# Editing a nanobody against a bacterial prolyl isomerase

The target is a bacterial peptidyl-prolyl cis-trans isomerase.

Target sequence: MSTDNVDELQVIDHTQGEGDEAVSGKSIVVHYSGWLYDEVGTDNKGSKFDSSLDRNDPFSFVLGAGMVIKGWDQGFAGMKVGGKRTLIIPADMGYGAAGAGGVIPPNATLVFEVELLEVRG

Starting nanobody, numbered sequentially along the chain: QVQLQESGGGLVQAGGSLRLSCAASGRTDKILVLGWFRQAPGTEREFVAAININLDITYYADSVKGRFTISIDKAKNTVYLQMNSLKPEDTAVYYCAAVLHMVPPDGYEYWGQGTQVTVSS

Predicted starting complex, target first:
């Protein structure tokens, strides 16, 4: 049962932001941490695979432009600056059956904790 | 921009060992993962091993577990692949590859030119 209950993007808001809103077409700056999904892990977190916080290196991208996995392009929409979310992303909105070069296995469900820092344009 | 240079390939008899090196240069402060892939003629390129530099987490394909060891010298930005108990099936061109962020759909962004490993029976 480790990953098979997640068949659609789940968006869990922890903090509502009060600043500018992330809308498709805008460049946004975020912090994130990512784990493989583990049904029995604390907060459904298995192995961590990346964190912009660990590197102190905020990440920027154009929302809705396909520069990131599909779960991100949909999952950040509507966040406001200062907001924090958990995104639980099924494989077909992540890296699919191919995975990502041994780091993300095939058909992996992902958990991200994300924070919206800035909307640029 | 990241440049990757492999070395250490060659001809070895089955049961023997080789150590591959991959030196990274350029914007190496942004590298998250360094990894090894291989491609034999008429096949798709396949994952071999990778290391997440910031988390010190290693990943291996099932076909090489127990025989291959990936390691890194962070001061030199050089990753090594120690290949023991080599088999004719390990014959391939071995490529070094780098990931800067585990968010883009493709994963690995930068690739070396490859180094030939040939294992004779």
């Amino acid at each position: 049962m480790s990953t098979d209950n997640v068949d659609e993007l789940q968006v869990i808001d922890h903090t509502q932001g009060e600043g500018d809103e992330a809308v498709s077409g805008k460049s946004i700056v975020v912090h994130y941490s990512g784990w493989l999904y583990d049904e029995v892990g604390t907060d459904n977190k298995g192995s961590k695979f990346d964190s912009s916080l660990d590197r102190n290196d905020p990440f920027s991208f154009v929302l809705g432009a396909g520069m990131v996995i599909k779960g991100w392009d949909q999952g950040f929409a509507g966040m406001k600056v200062g907001g924090k979310r958990t995104l639980i992303i099924p494989a077909d909105m992540g890296y699919g059956a191919a995975g990502a070069g041994g780091v993300i296995p095939p058909n992996a469900t992902l958990v991200f904790e994300v924070e919206l820092l800035e909307v640029r344009g | 921009q990241v440049q990757l240079q492999e070395s250490g390939g060659g001809l070895v008899q089955a049961g023997g060992s080789l150590r591959l090196s991959c030196a990274a240069s350029g914007r190496t402060d942004k590298i998250l993962v360094l990894g090894w892939f291989r491609q034999a003629p008429g096949t798709e390129r396949e994952f071999v091993a990778a290391i997440n530099i910031n988390l010190d987490i290693t990943y291996y394909a099932d076909s090489v577990k127990g025989r291959f060891t990936i390691s890194i010298d962070k001061a030199k930005n050089t990753v090594y692949l120690q290949m023991n108990s080599l088999k004719p099936e390990d014959t391939a061109v071995y490529y070094c590859a780098a990931v800067l962020h585990m968010v883009p759909p493709d994963g690995y962004e930068y690739w070396g030119q490859g180094t030939q490993v040939t294992v004779s029976s």

None of these binders has been made or tested, and all structures and binding effects are computed predictions.

1. What do N52D and V103P do to the starting binder? Prediction: they impair binding, and the variant has no reliable pose. Originally, N52 in CDR2 hydrogen-bonds to the backbone of target F49. Binder V103, in CDR3, sits among target Y32, F59, V68 and W72 and pairs its backbone with target I69. Proline could disturb that pairing, but either edit may be responsible. The start remains the working design.

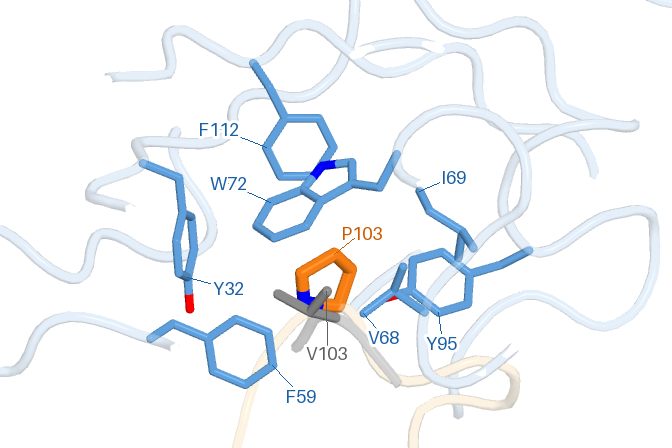
V103P near target Y32, F59, I69 and W72, with the old side chain gray, the new one orange and target residues blue. In every panel, a dashed line is a polar contact in that particular model; the text follows the consensus of the predictions, so the two can differ.

2. How do P105G and Y108D fare in CDR3? Prediction: the pair comes out behind, again with no dependable pose. Binder P105 rests on target V68, while binder Y108 lies against target G101 and hydrogen-bonds to its backbone. Removing both rings probably loosens the loop and costs contact surface.

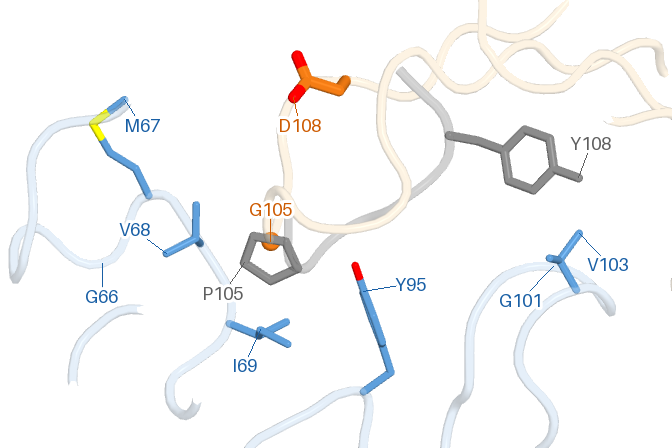
P105G and Y108D near target V68, Y95 and G101.

3. What happens with L32N in CDR1 and M102F in CDR3? Prediction: binding improves. Where leucine simply leans on target D50, asparagine hydrogen-bonds to it and to the backbone of target F49. Phenylalanine keeps methionine's contacts with target F49, D50, V103 and I104 and also reaches A100. Binder K30 and H101 gain hydrogen bonds too. A polar group beside the aspartate and a larger hydrophobe next door both make sense, though their shares cannot be separated. Both edits enter the working design.

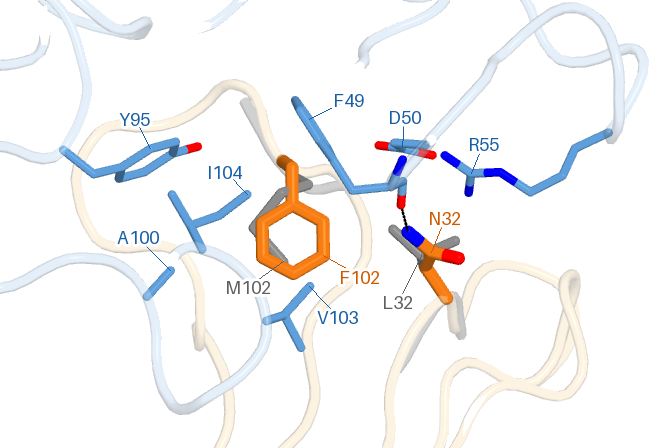
M102F and L32N with target F49, D50, A100 and I104.

4. Does D29F in CDR1 change anything? Prediction: binding stays about level. The aspartate has no lasting contact with the target, and phenylalanine only grazes target R55. The position seems too peripheral for a ring to add much, and the working design keeps D29.

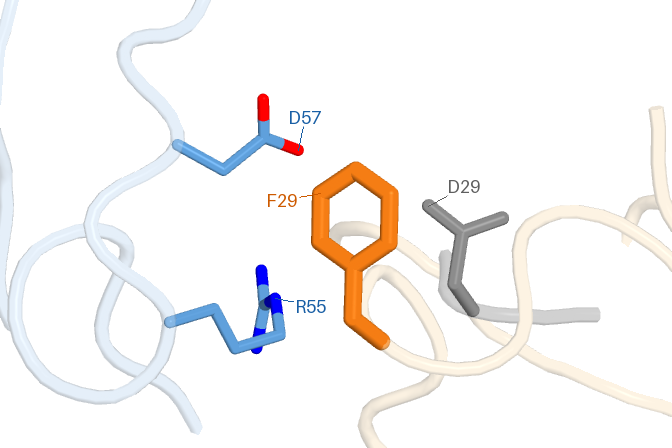
D29F beside target R55 and D57.

5. What about Y59N in CDR2 with H101M in CDR3? Prediction: this variant falls behind. Asparagine gives up tyrosine's contact with target V103 and instead hydrogen-bonds to the backbone of target G102. Methionine still touches target F59 but lacks histidine's hydrogen bonds to target Y32 and R55. Binder K30, N32 and L100 also lose hydrogen bonds, so the cost may be spread across a polar network.

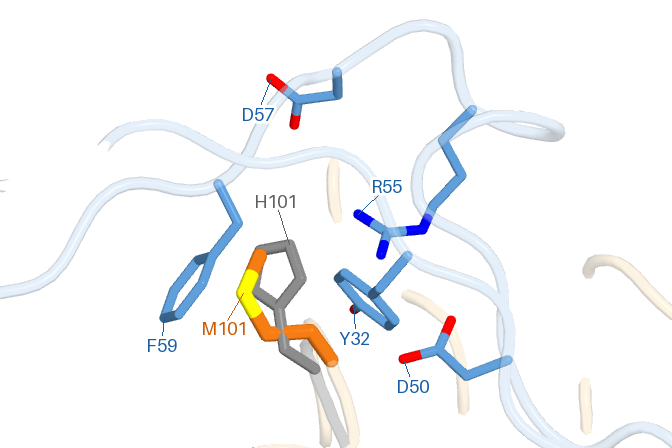
H101M among target Y32, R55, D57 and F59.

6. How does V33Y in CDR1 combine with Y59F? Prediction: together they impair binding. Both positions still touch target V103, and the new tyrosine hydrogen-bonds to the backbone of target F49. However, binder N32 loses its own bond to that backbone, and binder K30 loses one to target R55. The bulkier residue 33 may displace its neighbors, although the missing hydroxyl at 59 could also matter.

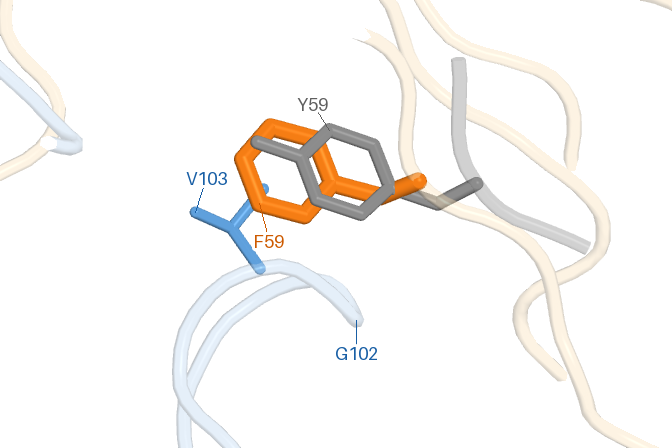
Y59F next to target G102 and V103.

7. What follows from K30V in CDR1 and L100F in CDR3? Prediction: the working design stays ahead of this variant. Both positions keep their backbone hydrogen bonds to target R55, but valine cannot reproduce lysine's salt bridge with target D57, and phenylalanine adds no contact. The lost charge pair is a plausible cause, even though binder H101 picks up a hydrogen bond to that aspartate.

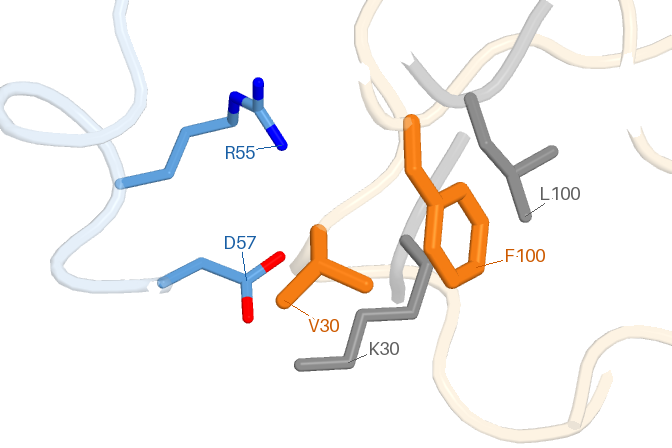
K30V and L100F near target R55 and D57.

8. Does N54I in CDR2 make a difference? Prediction: binding is essentially unchanged. Isoleucine lies against target R55 just as asparagine does, suggesting that this contact needs no polar group. The edit is not kept.

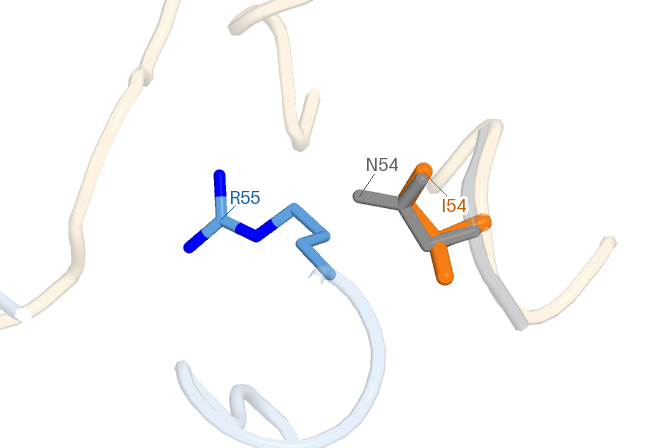
N54I beside target R55.

9. What does G107P do in CDR3? Prediction: it improves binding by a large margin. Glycine only brushes target Y95, whereas proline settles against both Y95 and A100 of the target. Its ring suits an aromatic neighbor and may also stiffen the loop in a useful shape. The working design takes on P107.

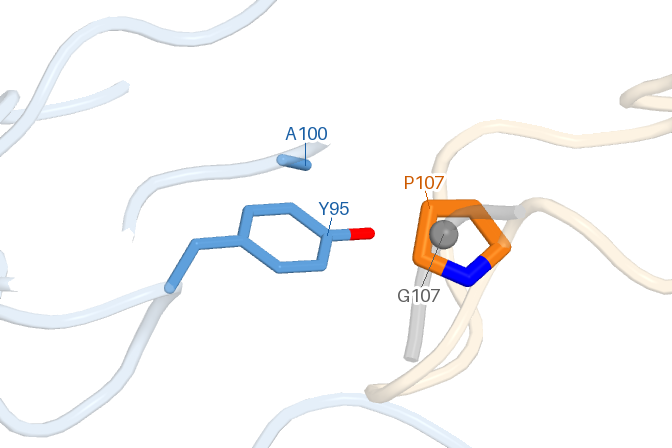
G107P with target Y95 and A100.

10. How do N32F and F102K fare? Prediction: they come out far behind, with no trustworthy pose. One edit removes the side chain that hydrogen-bonds to target F49 and D50. The other puts a charge where phenylalanine meets the hydrophobic target residues F49, A100, V103 and I104. Either mismatch could be enough.

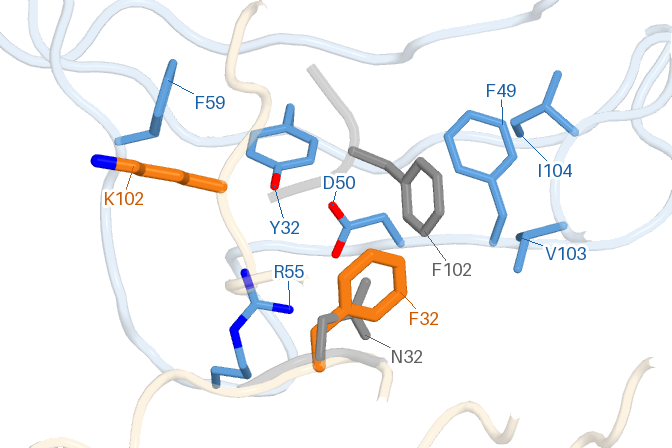
F102K and N32F laid onto the working design's pose, near target F49, D50, V103 and I104.

11. What if D29F is paired with P104R in CDR3? Prediction: the pair comes out ahead. Residue 29 merely skims target R55 before and after. Arginine keeps proline's backbone hydrogen bond to target Y95 and adds contact with target F59. The loop also shifts: binder F102 and V103 lose their backbone bonds to Y95, but F102 now lies against that residue, and V103 trades target V68 for F112. Since D29F alone made little difference on an earlier design, arginine is the likelier contributor. Both edits are carried forward.

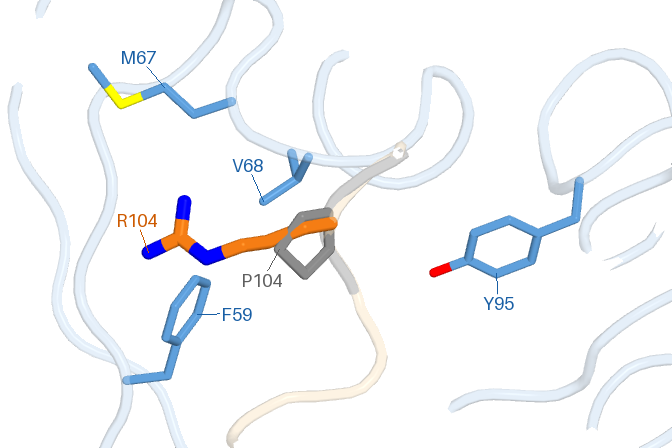
P104R near target F59, M67, V68 and Y95.

12. What is the effect of V103R with Y108H? Prediction: binding is severely impaired, and no convincing pose emerges. Binder V103 occupies an aromatic pocket formed by target Y32, F59, W72 and F112, which probably cannot accommodate a long, charged arginine. Histidine may also fail to replace tyrosine against target G101.

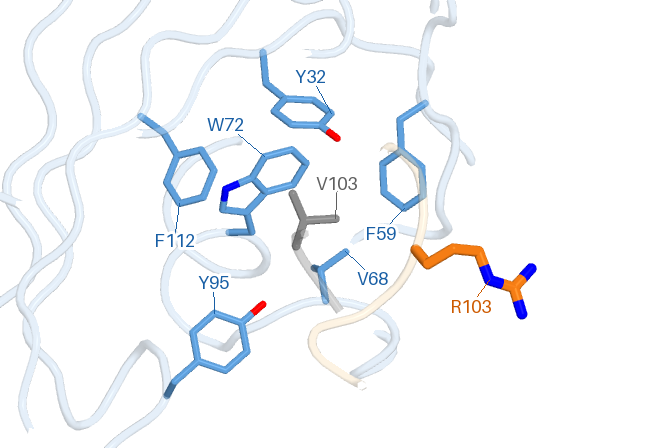
V103R laid onto the working design's pose, among target Y32, F59, W72 and F112.

13. Where do K30T and Y59T leave the design? Prediction: far behind. Threonine 30 is only faintly in touch with target R55 and D57, losing lysine's backbone hydrogen bond and salt bridge. Threonine 59 reaches target G102 but no longer target V103. Both side chains may simply be too short.

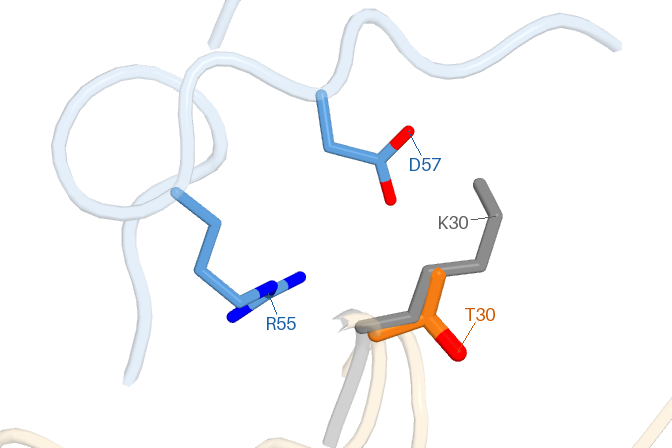
K30T beside target R55 and D57.

14. What does Y59L do alone? Prediction: it sharply impairs binding. Tyrosine spans target G102 and V103, while leucine touches only the valine. This edit isolates the position and suggests that hydrophobicity is not enough, with tyrosine's broad, flat side chain better suited to covering this glycine-rich loop.

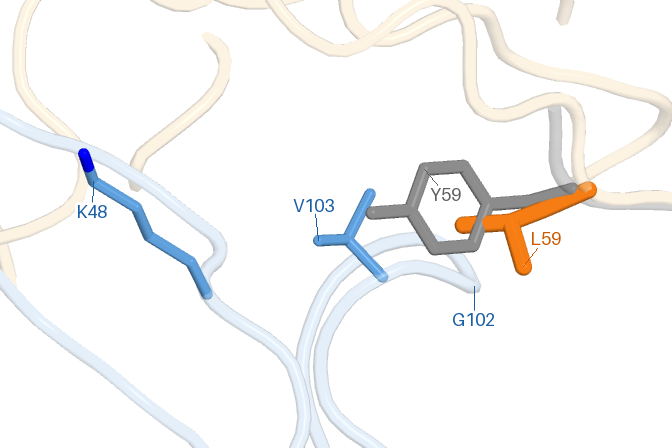
Y59L near target K48, G102 and V103.

15. And K30T together with Y59I? Prediction: this variant also trails by a wide margin. Threonine keeps the backbone hydrogen bond to target R55 but loses the salt bridge with target D57. Isoleucine touches both target G102 and V103, as tyrosine does, so the contacts reveal no fault at 59. The missing charge, a poorer fit than tyrosine's, or both could account for the result.

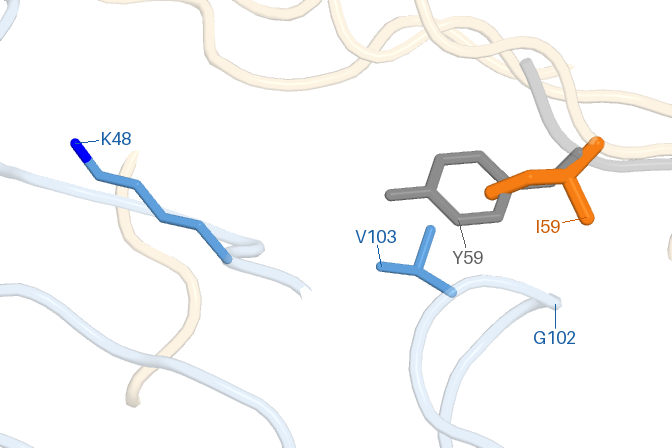
Y59I near target K48, G102 and V103.

16. What comes of N52W and H101W? Prediction: a large loss of binding. Tryptophan 52 lies against target F49, D50 and V103 but gives up asparagine's hydrogen bond to the F49 backbone. Tryptophan 101 touches target Y32, R55, D57 and F59, yet loses all of histidine's hydrogen bonds. Binder N32 loses its bond to F49 as well. Extra bulk appears to be a poor substitute for these polar contacts.

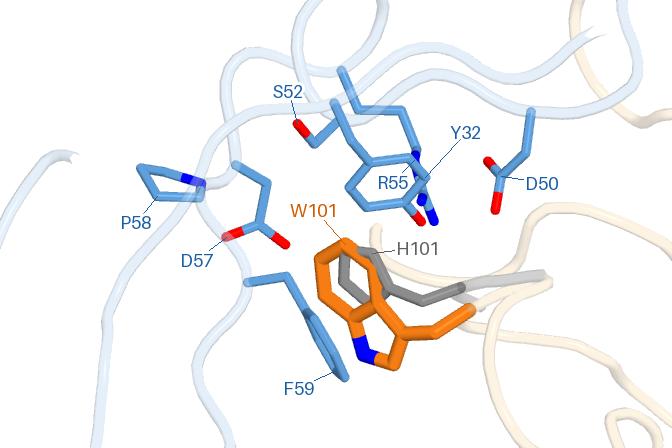
H101W among target Y32, R55, D57 and F59.

17. Does I57T in CDR2 matter? Prediction: binding neither improves nor suffers appreciably. Isoleucine has only a glancing contact with target K48 and threonine has no steady one, so there is probably little at stake. The edit is not adopted.

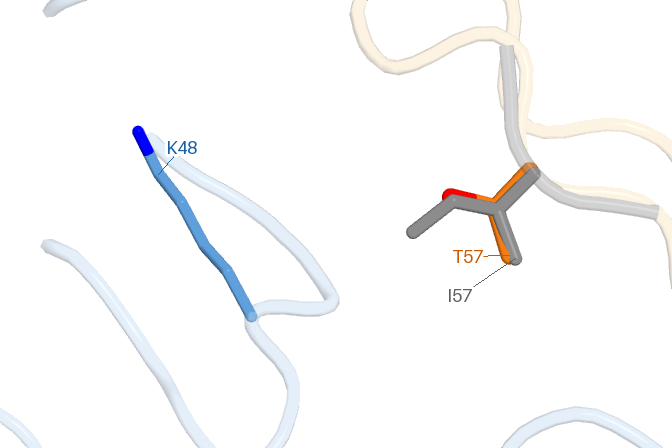
I57T beside target K48.

The best design overall comes from variant 11 and carries D29F, L32N, M102F, P104R and G107P. It is predicted to bind far better than the start, with a confidently modelled interface.

Final sequence: QVQLQESGGGLVQAGGSLRLSCAASGRTFKINVLGWFRQAPGTEREFVAAININLDITYYADSVKGRFTISIDKAKNTVYLQMNSLKPEDTAVYYCAAVLHFVRPDPYEYWGQGTQVTVSS

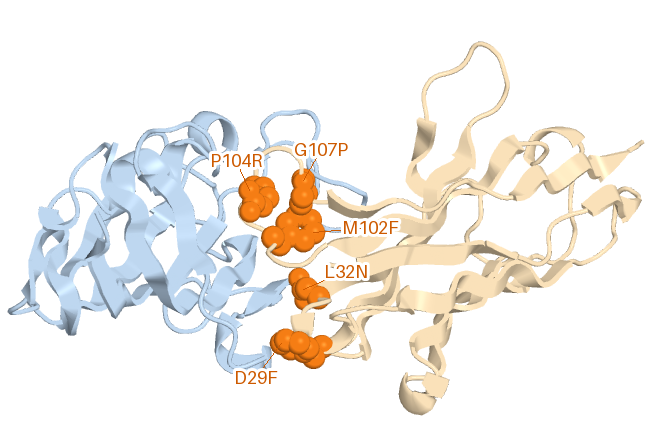
The final complex, with the target pale blue, the binder pale orange and side chains that differ from the start as orange spheres.

What does this target want from a binder? The predictions favor a CDR3 that fills its hydrophobic site: a compact valine at binder position 103 in the aromatic pocket, a large hydrophobe such as phenylalanine at 102, and proline at 107 against target Y95 and A100. That proline is the clearest gain from a single edit. Arginine at 104, reaching target F59, also appears helpful.

Around that core, the predictions favor well-placed polar groups. Binder K30 pairs with target D57, H101 hydrogen-bonds to target Y32, R55 and D57, and N32 and N52 engage the backbone of target F49. Binder Y59 and Y108, supported by framework F37 and F47, cover the target loop from G101 to V103.

The predictions argue against shrinking binder Y59, placing a charge at 102 or 103, removing K30's charge, and swapping the hydrogen-bonding residues for bulky hydrophobes, though most of that evidence comes from paired edits. The substitutions tried alone at binder positions 29, 54 and 57 make little predicted difference.